Changing a minibinder against a bacterial GreA/GreB C-terminal domain-containing protein

The target, a transcription elongation factor GreA/GreB C-terminal domain-containing protein: MATENWSPRPAALQFCAIMSLDKQALLLQLAERLQQSDRLAHRAEAEAREAARSLATESEKREDGRAALEFGSLATGQANRARRVQEELQALTHFGQAPMPRFSRQGPVGLGALVDVSTEDEEGFAERTFFVLPVGAGTELTGPGGDGFLSVITPASPVGRALMGRKAGDTIEVTLAGEVREWTVLEVA

The starting design, an 88-residue minibinder: MKEEEEEEEKEEEKEKKKILIESLKELIEENNIYFGNKFPGGIYYHPDTGDWYDLEENPAFPEEQKDDYLSAKQYVKKLKEFIKILES

Predicted starting complex, target first:
């Protein structure tokens, strides 16, 4: 694991810190990330599509017809990305309009939970925080003061499926990219 | 007259290439930030269709079709190849 900006704290302080995280601020941060992705995808689509047309018709700038096709594929991919991001923004907005679910420290894990887990890697013991949301899988968010960060997961992914319904003290195994990992749930908020 | 119009078109094309190169660099930066610390799943890109496939969103990713997709790292290599074409 390349970068973990959060550090271990005494158990009581760690418990208070995860329970003190402002979920509404984290949702806004995710929404802002998605809005940035949407704008970039739209711009990249338009520019790549124009480059594809230019290359297909411009005889003096000899690229094989393959380059024009590849820029067209890039444009299509950015259009698909923009559409997916807009759908995610709508889903995130809908989720944020409902009252945020509340969780006991011991779980069980559910949609809207912050989950603190521990794992062991080649460099020793490490802690990670996940935010279980309906969308935004893979996005890394930071706390309000820039202290530490967490990863968004969804209930449908291998990690999310493994964590849903678990309680503090539970150990899970997840196979990701052909590698088995073991994690222990520390607390839920 | 005609020569001036051709010169203006070349300058506009050069500027559009510059803007696209900057957008590609921003896509690379987004990919590195968004996916570089991504816990264990992968983002996969299909170079022929432009579709994104996110393992966190689709747990049934067909491993037997993995060779049709680029990993996030391979996607960055592809974006750099686009930049190289535009700079040549």
């Amino acid at each position: 694991m390349a970068t973990e900006n959060w550090s271990p704290r005494p158990a009581a302080l760690q418990f208070c810190a995860i329970m003190s995280l402002d979920k509404q601020a984290l949702l806004l941060q995710l929404a802002e990330r998605l809005q940035q992705s949407d704008r970039l995808a739209h711009r990249a689509e338009a520019e790549a599509r124009e480059a594809a047309r230019s290359l297909a018709t411009e005889s003096e700038k000899r690229e094989d017809g393959r380059a024009a096709l590849e820029f067209g594929s890039l444009a299509t991919g950015q259009a698909n990305r923009a559409r997916r991001v807009q759908e995610e923004l709508q889903a995130l907005t809908h989720f944020g309009q409902a009252p945020m679910p509340r969780f006991s420290r011991q779980g069980p894990v559910g949609l809207g939970a912050l989950v603190d887990v521990s794992t062991e890697d080649e460099e020793g013991f490490a802690e990670r925080t996940f935010f279980v949301l309906p969308v935004g899988a893979g996005t890394e968010l930071t706390g309000p003061g820039g202290d530490g960060f967490l990863s968004v997961i969804t209930p449908a992914s291998p990690v999310g499926r493994a964590l849903m319904g678990r309680k503090a003290g539970d150990t899970i195994e997840v196979t990701l990219a052909g590698e088995v990992r073991e994690w222990t749930v520390l607390e839920v908020a | 007259m005609k020569e001036e119009e051709e010169e203006e078109e070349k300058e506009e094309e050069k500027e559009k290439k510059k803007i696209l190169i900057e957008s590609l660099k921003e896509l690379i930066e987004e990919n590195n930030i968004y996916f570089g610390n991504k816990f264990p799943g992968g983002i996969y890109y299909h170079p022929d269709t432009g579709d994104w496939y996110d393992l966190e969103e689709n747990p049934a990713f067909p491993e037997e079709q993995k060779d049709d997709y680029l990993s996030a790292k391979q996607y960055v290599k592809k974006l750099k190849e686009f930049i190289k074409i535009l700079e040549s």

The site centers on a helical face of the target, where nonpolar Leu40, Ala44, Ala48, Ala51, Phe71 and Leu74 lie among polar residues such as Arg43, Glu47, Glu50, Gln78 and Arg81. Strands and loops around Gly138 and Ser157 adjoin it. The binder covers this face with its first and third helices and Trp52 on its second strand, while its loops reach the margins. Every structure and every effect on binding described here is a computer prediction, not a measurement.

Each mutant is built on the best design so far, called the working design, and compared with it.

1. K38Y/W52T/L79I is predicted to bind far worse. Binder Trp52 rests against target Arg81, but the smaller threonine finds no lasting partner. Tyr38 gives up the lysine's faint contact with target Glu140, and position 79 only grazes target Leu74 either way. The binder also moves, losing hydrogen bonds to target Arg43 and Ser157. Removing the broad ring is a plausible cause, although no change is tested alone.

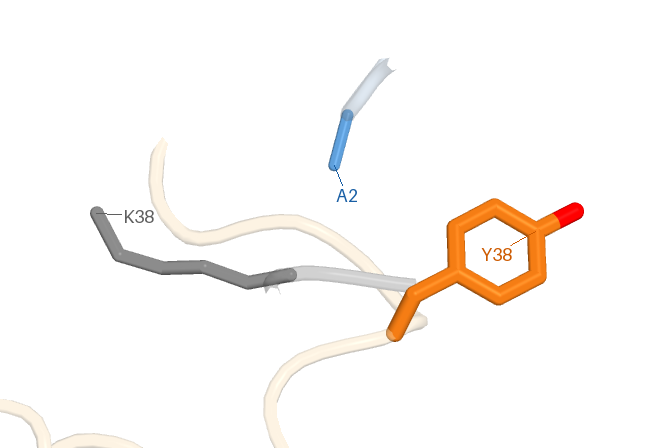
K38Y with target Ala2, the old binder overlaid on the new pose; in all close-ups the old side chain is gray, the new one orange and target residues blue. Each close-up shows one of several predicted models, with close polar atoms joined by dashes; the description keeps to bonds found in a majority of the models.

2. With E26V/E56V/P59I, predicted affinity is much lower. In the working design, Glu26 lies against target Leu40 and forms a salt bridge with Arg43, Glu56 makes a backbone hydrogen bond with target Ser157, and Pro59 touches target Ala156 and Arg161. Valine cannot supply the salt bridge, and replacing proline may loosen the loop. The mutant cannot be placed reliably on the target, so its new contacts are unknown.

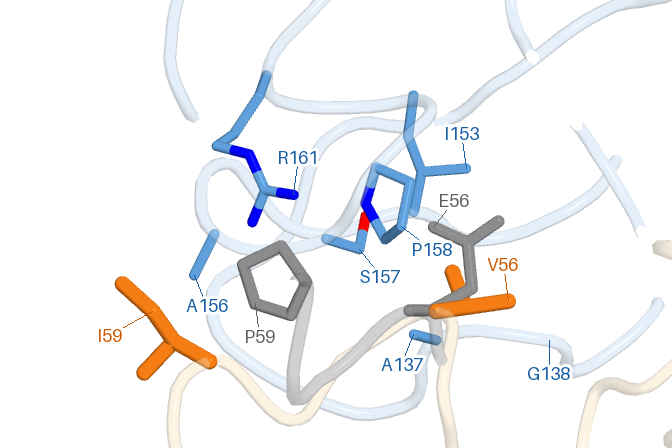
E56V and P59I near target Ala156, Ser157, Pro158 and Arg161.

3. L27T/Y34F/G50A is disfavored by the calculation. Binder Leu27 contacts target Leu40 and Gln78, whereas threonine leaves Leu40, hydrogen bonds to Gln78 and touches Arg81. Phe34 lacks the hydroxyl that can bond to the backbone of target Ala137, and also loses contact with Gly138 and Thr139. Ala50 gains a contact with target Thr76. The binder adopts another pose, which makes individual effects hard to separate.

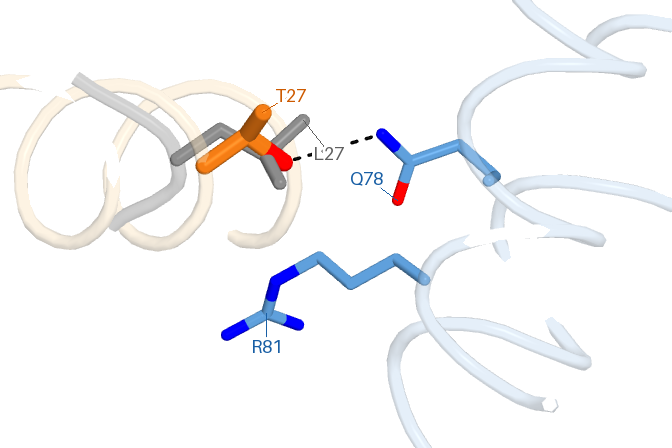
L27T with target Gln78 and Arg81, the old binder overlaid on the new pose.

4. The mutant L20E/L27I/P40H has a far lower predicted affinity. Binder Leu20 sits against target Glu47, Ala48 and Phe71, while glutamate touches Ala51 instead. A carboxylate is probably ill suited to a nonpolar patch bordered by acids. Ile27 trades target Leu40 and Gln78 for Ala44, and His40 trades Leu176 for Gly138. The displaced binder gains a salt bridge from Asp51 to target Arg84, but loses the one to Glu50 and the backbone bond to Ser157.

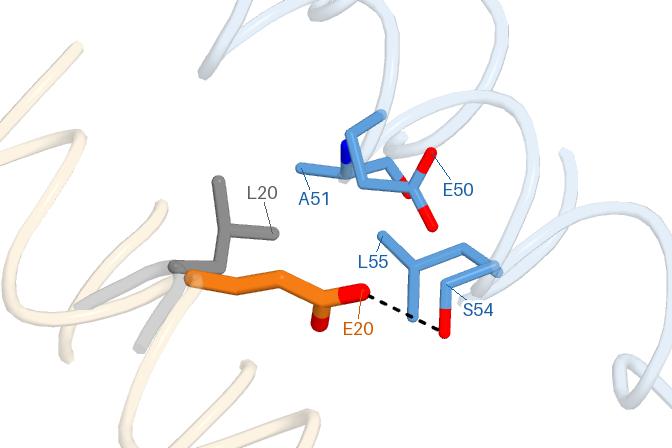
L20E with target Glu50, Ala51, Ser54 and Leu55, the old binder overlaid on the new pose.

5. S23T/A60D is predicted to bind better. Binder Ser23 hydrogen bonds to target Arg43; threonine bonds to Glu47 instead and nestles against Ala44 and Glu47, although binder Leu20 loses touch with Ala48. Keeping a hydroxyl while adding a methyl group seems to suit this partly polar spot. Position 60 has no consistent target contact before or after, making Thr23 the likelier, though unproven, contributor. Both changes enter the working design.

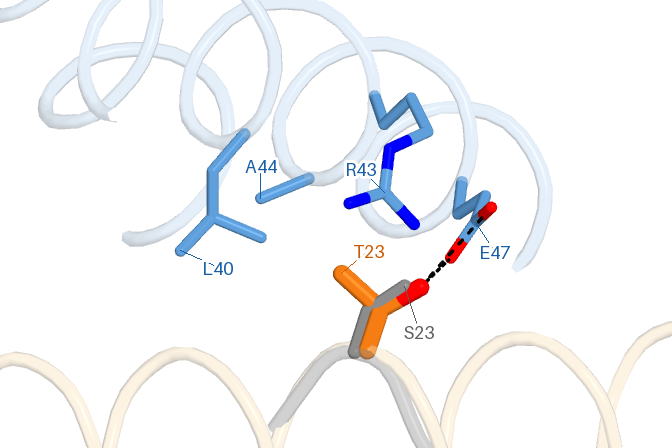
S23T with target Leu40, Arg43, Ala44 and Glu47.

6. D48Y/I85F leaves predicted affinity about the same. Tyr48 makes firmer contact with target Ser73 than the aspartate does. Phe85 reaches target Leu55, Ala67 and Phe71, where isoleucine only brushes the latter two. The added contact brings no evident benefit, and neither change is kept.

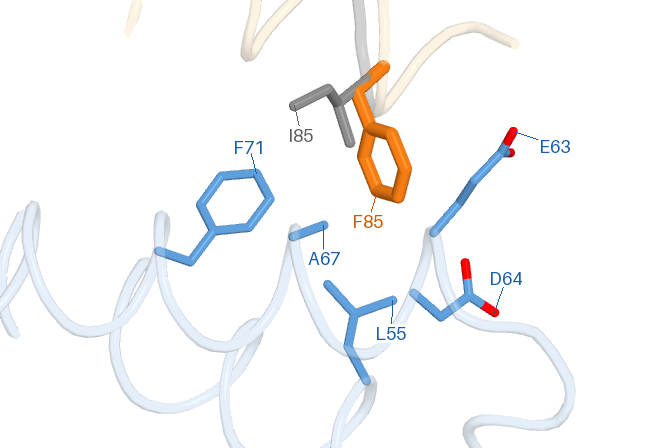
I85F with target Leu55, Ala67 and Phe71.

7. Predicted affinity is lower for L27E/L55F. Glu27 gains a hydrogen bond to target Gln78 and a salt bridge to Arg81, but abandons the leucine's contacts with Leu40 and Ala44. Binder Thr23 also loses its hold on target Glu47, and Phe55 drops a marginal contact with target Pro158. As with threonine in mutant 3, new polar bonds at position 27 may not repay the loss of nonpolar packing.

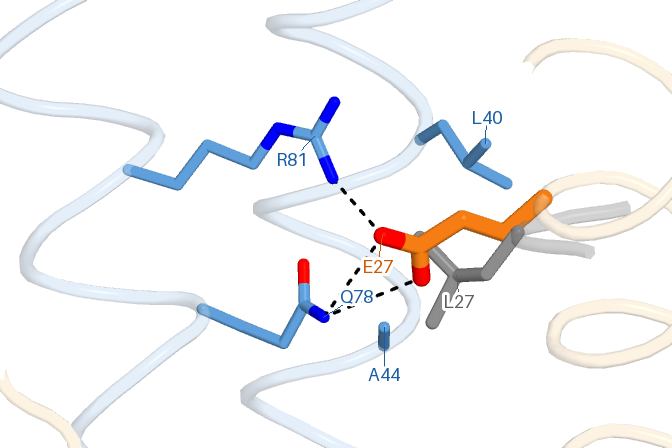
L27E with target Leu40, Ala44, Gln78 and Arg81.

8. F39Y/N58I is neither favored nor disfavored by the calculation. Binder Phe39 touches target Ile153 in the working design, while tyrosine lies against Phe130 and Gly138 and hydrogen bonds to Arg128. Position 58 remains without a regular partner. Even with a new hydrogen bond, the exchange appears even, and it is not retained.

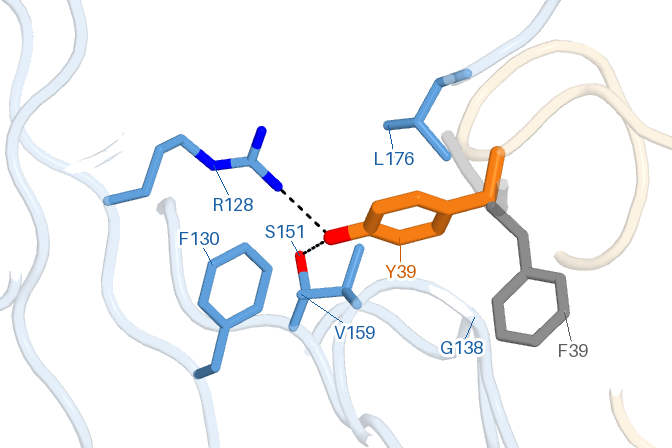
F39Y with target Arg128, Phe130 and Gly138, the old binder overlaid on the new pose.

9. E57R/L79K/L86M is predicted to bind much worse. Position 57 reverses charge but has no persistent target contact in either form, and Met86 touches target Phe71 as leucine does. Lys79 presses more closely on target Leu74, putting a charged residue by a nonpolar surface, which may be costly. Binder Tyr75 loses its hydrogen bond to target Gln78, and Thr23 its packing against Glu47. These contacts only partly explain so large a drop.

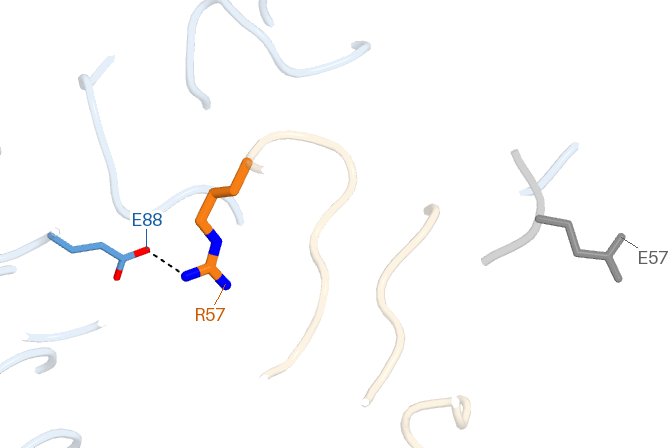
E57R with target Glu88, the old binder overlaid on the new pose.

10. With L20I/F39V, predicted affinity is essentially unchanged. Ile20 keeps the contact with target Glu47 and swaps Phe71 for Ala51, suggesting that another nonpolar side chain of the same size is acceptable. Val39 loses target Ile153, while binder Trp52 and Leu79 gain contacts with target Asn80 and Leu74, respectively. The working design stays as it is.

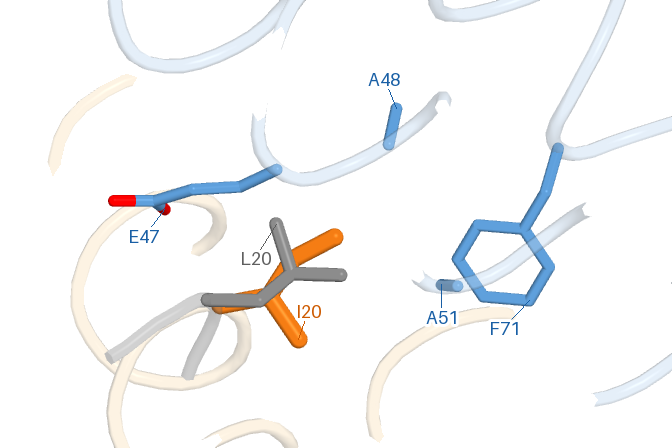
L20I with target Glu47, Ala48, Ala51 and Phe71.

11. T49S/W52F/D67E is predicted to bind about as well as the working design, and is not adopted. Phe52 preserves the tryptophan's contact with target Arg81. Set beside the threonine of mutant 1, this suggests that an aromatic face against the arginine is what counts. Binder residue 49 gains a backbone hydrogen bond to target Asn80, and position 67 has no stable target contact either way.

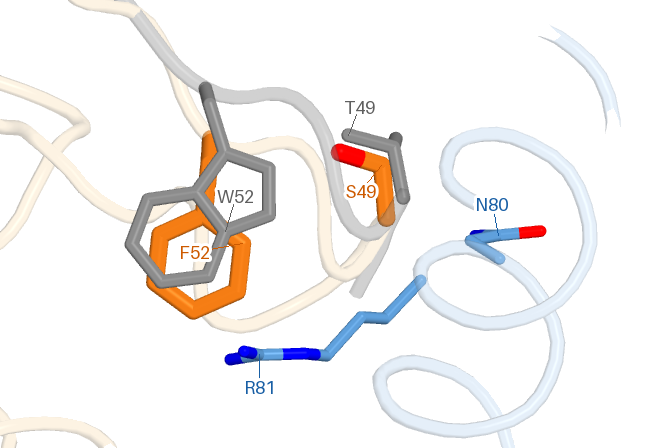
W52F and T49S with target Asn80 and Arg81, the old binder overlaid on the new pose.

12. The calculation is indifferent to F39L/E57A/N58F. Leu39 merely skims the target around Phe130 and Ile153, Ala57 comes lightly against target Ala137, Thr154 and Ser157, and Phe58 finds no partner. Binder Trp52 adds a contact with target Arg84. Nothing is carried forward, but with tyrosine, valine and leucine all tolerated, position 39 looks permissive.

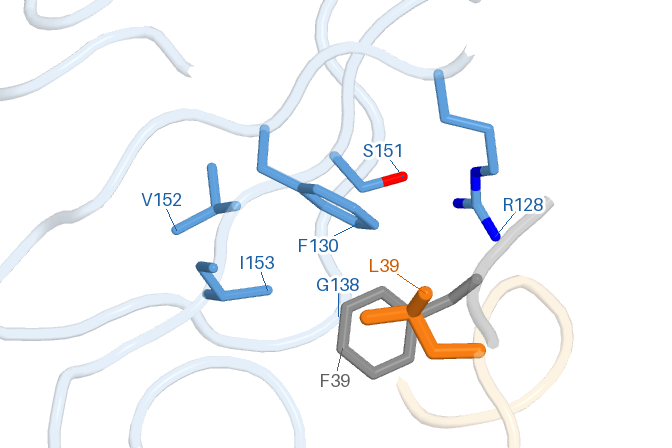
F39L with target Arg128, Phe130, Gly138 and Ile153.

13. Y45F/T49S/Q65P makes no appreciable difference to predicted affinity and is set aside. Position 45 exchanges a glancing contact with target Gly77 for one with Arg81, and position 65 stays unengaged. Ser49 again makes a backbone hydrogen bond to target Asn80, and again no gain accompanies it.

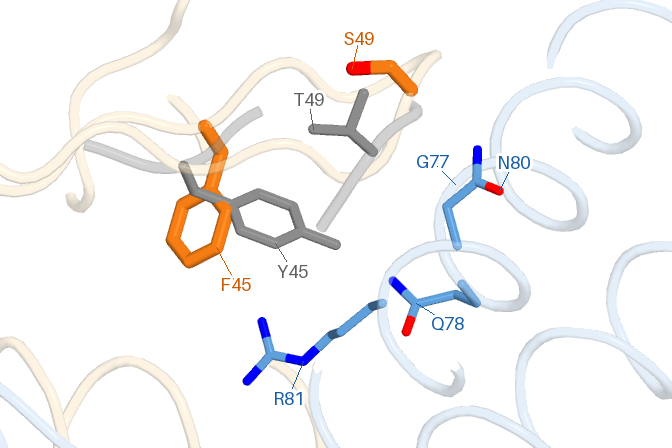
T49S and Y45F with target Gly77, Gln78, Asn80 and Arg81.

14. For K16Y/I19K/L20F, predicted affinity is higher. Phe20 keeps the leucine's contacts with target Glu47 and Phe71 and extends to Ala48, Ala51 and Leu74. Tyr16 gives up a salt bridge with target Glu50 to lie along Glu50, Ala51 and Ser54. Lys19 touches target Glu47 less than isoleucine does, but brings a positive charge near it and Glu50. Binder Thr23 packs less against Glu47 but gains a hydrogen bond to Arg43, and Tyr45 meets target Leu74. The rings plausibly fill the space above the small alanines, though the credit cannot be divided. All three changes join the working design.

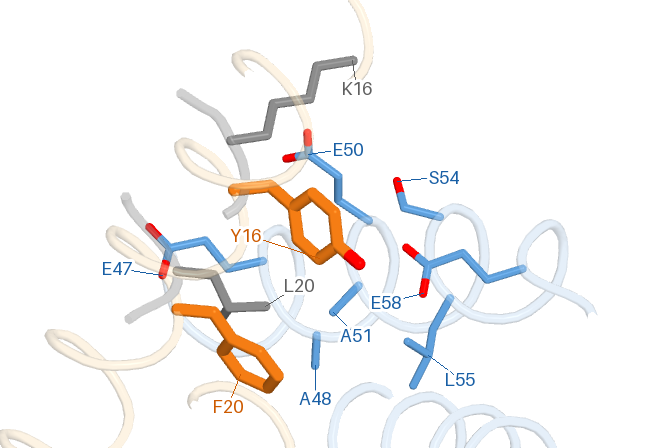
L20F and K16Y with target Glu47, Ala48, Glu50, Ala51 and Ser54.

15. D51M/K80E is predicted to bind worse. Binder position 51 only brushes target Asn80 before and after, and position 80 has no sustained target contact. The losses appear elsewhere: binder Tyr45 no longer touches target Leu74 or bonds to its backbone, and Trp52 loses its hydrogen bond to the backbone of Gly77. The effect may be indirect, through the positioning of the binder's strands.

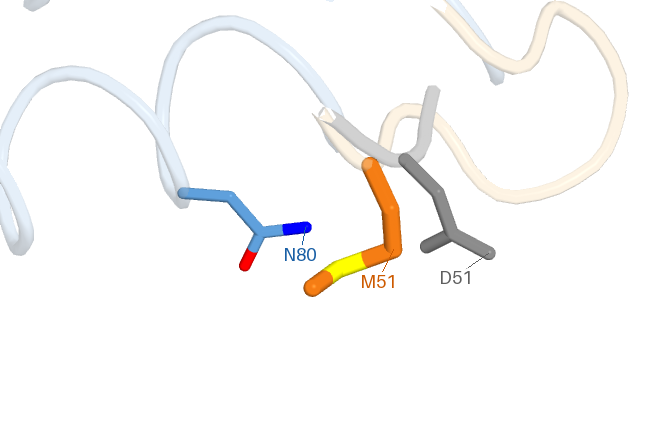
D51M with target Asn80.

The best design overall is mutant 14, which carries K16Y/I19K/L20F/S23T/A60D relative to the start. It is predicted to bind better than the starting design, and its interface is modelled with confidence.

Final sequence: MKEEEEEEEKEEEKEYKKKFIETLKELIEENNIYFGNKFPGGIYYHPDTGDWYDLEENPDFPEEQKDDYLSAKQYVKKLKEFIKILES

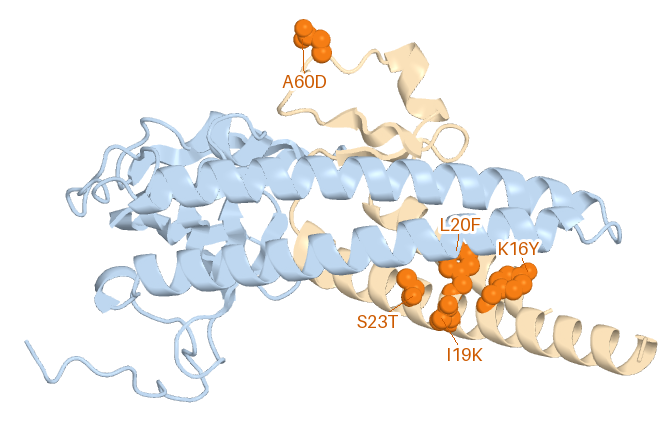
The final complex, with the target pale blue, the binder pale orange and side chains that differ from the start as orange spheres.

For this target, the predictions favor broad coverage of the helical face by the binder's first helix. The best combination has aromatic rings at binder positions 16 and 20 over target Ala48, Ala51 and Phe71, threonine at 23 bonding to Arg43 and Glu47, and leucine at 27 against Leu40 and Ala44. An aromatic residue at 52 also appears useful. On the third helix, nonpolar Leu79, Phe82 and Leu86 cover target Leu74 and Phe71, while Tyr75 hydrogen bonds to Gln78. Salt bridges flank this core, including binder Glu26 to target Arg43 and binder Lys78 to target Glu70.

The calculations disfavor mutants that put charge at binder positions 20, 27 or 79, shrink 52 to threonine, or replace Glu26, Glu56 and Pro59 together with aliphatic residues. Each warning rests on changes made in combination. Substitutions at loop positions 39, 48, 49 and 58 bring no predicted gain in the mutants tried, even when they add a hydrogen bond.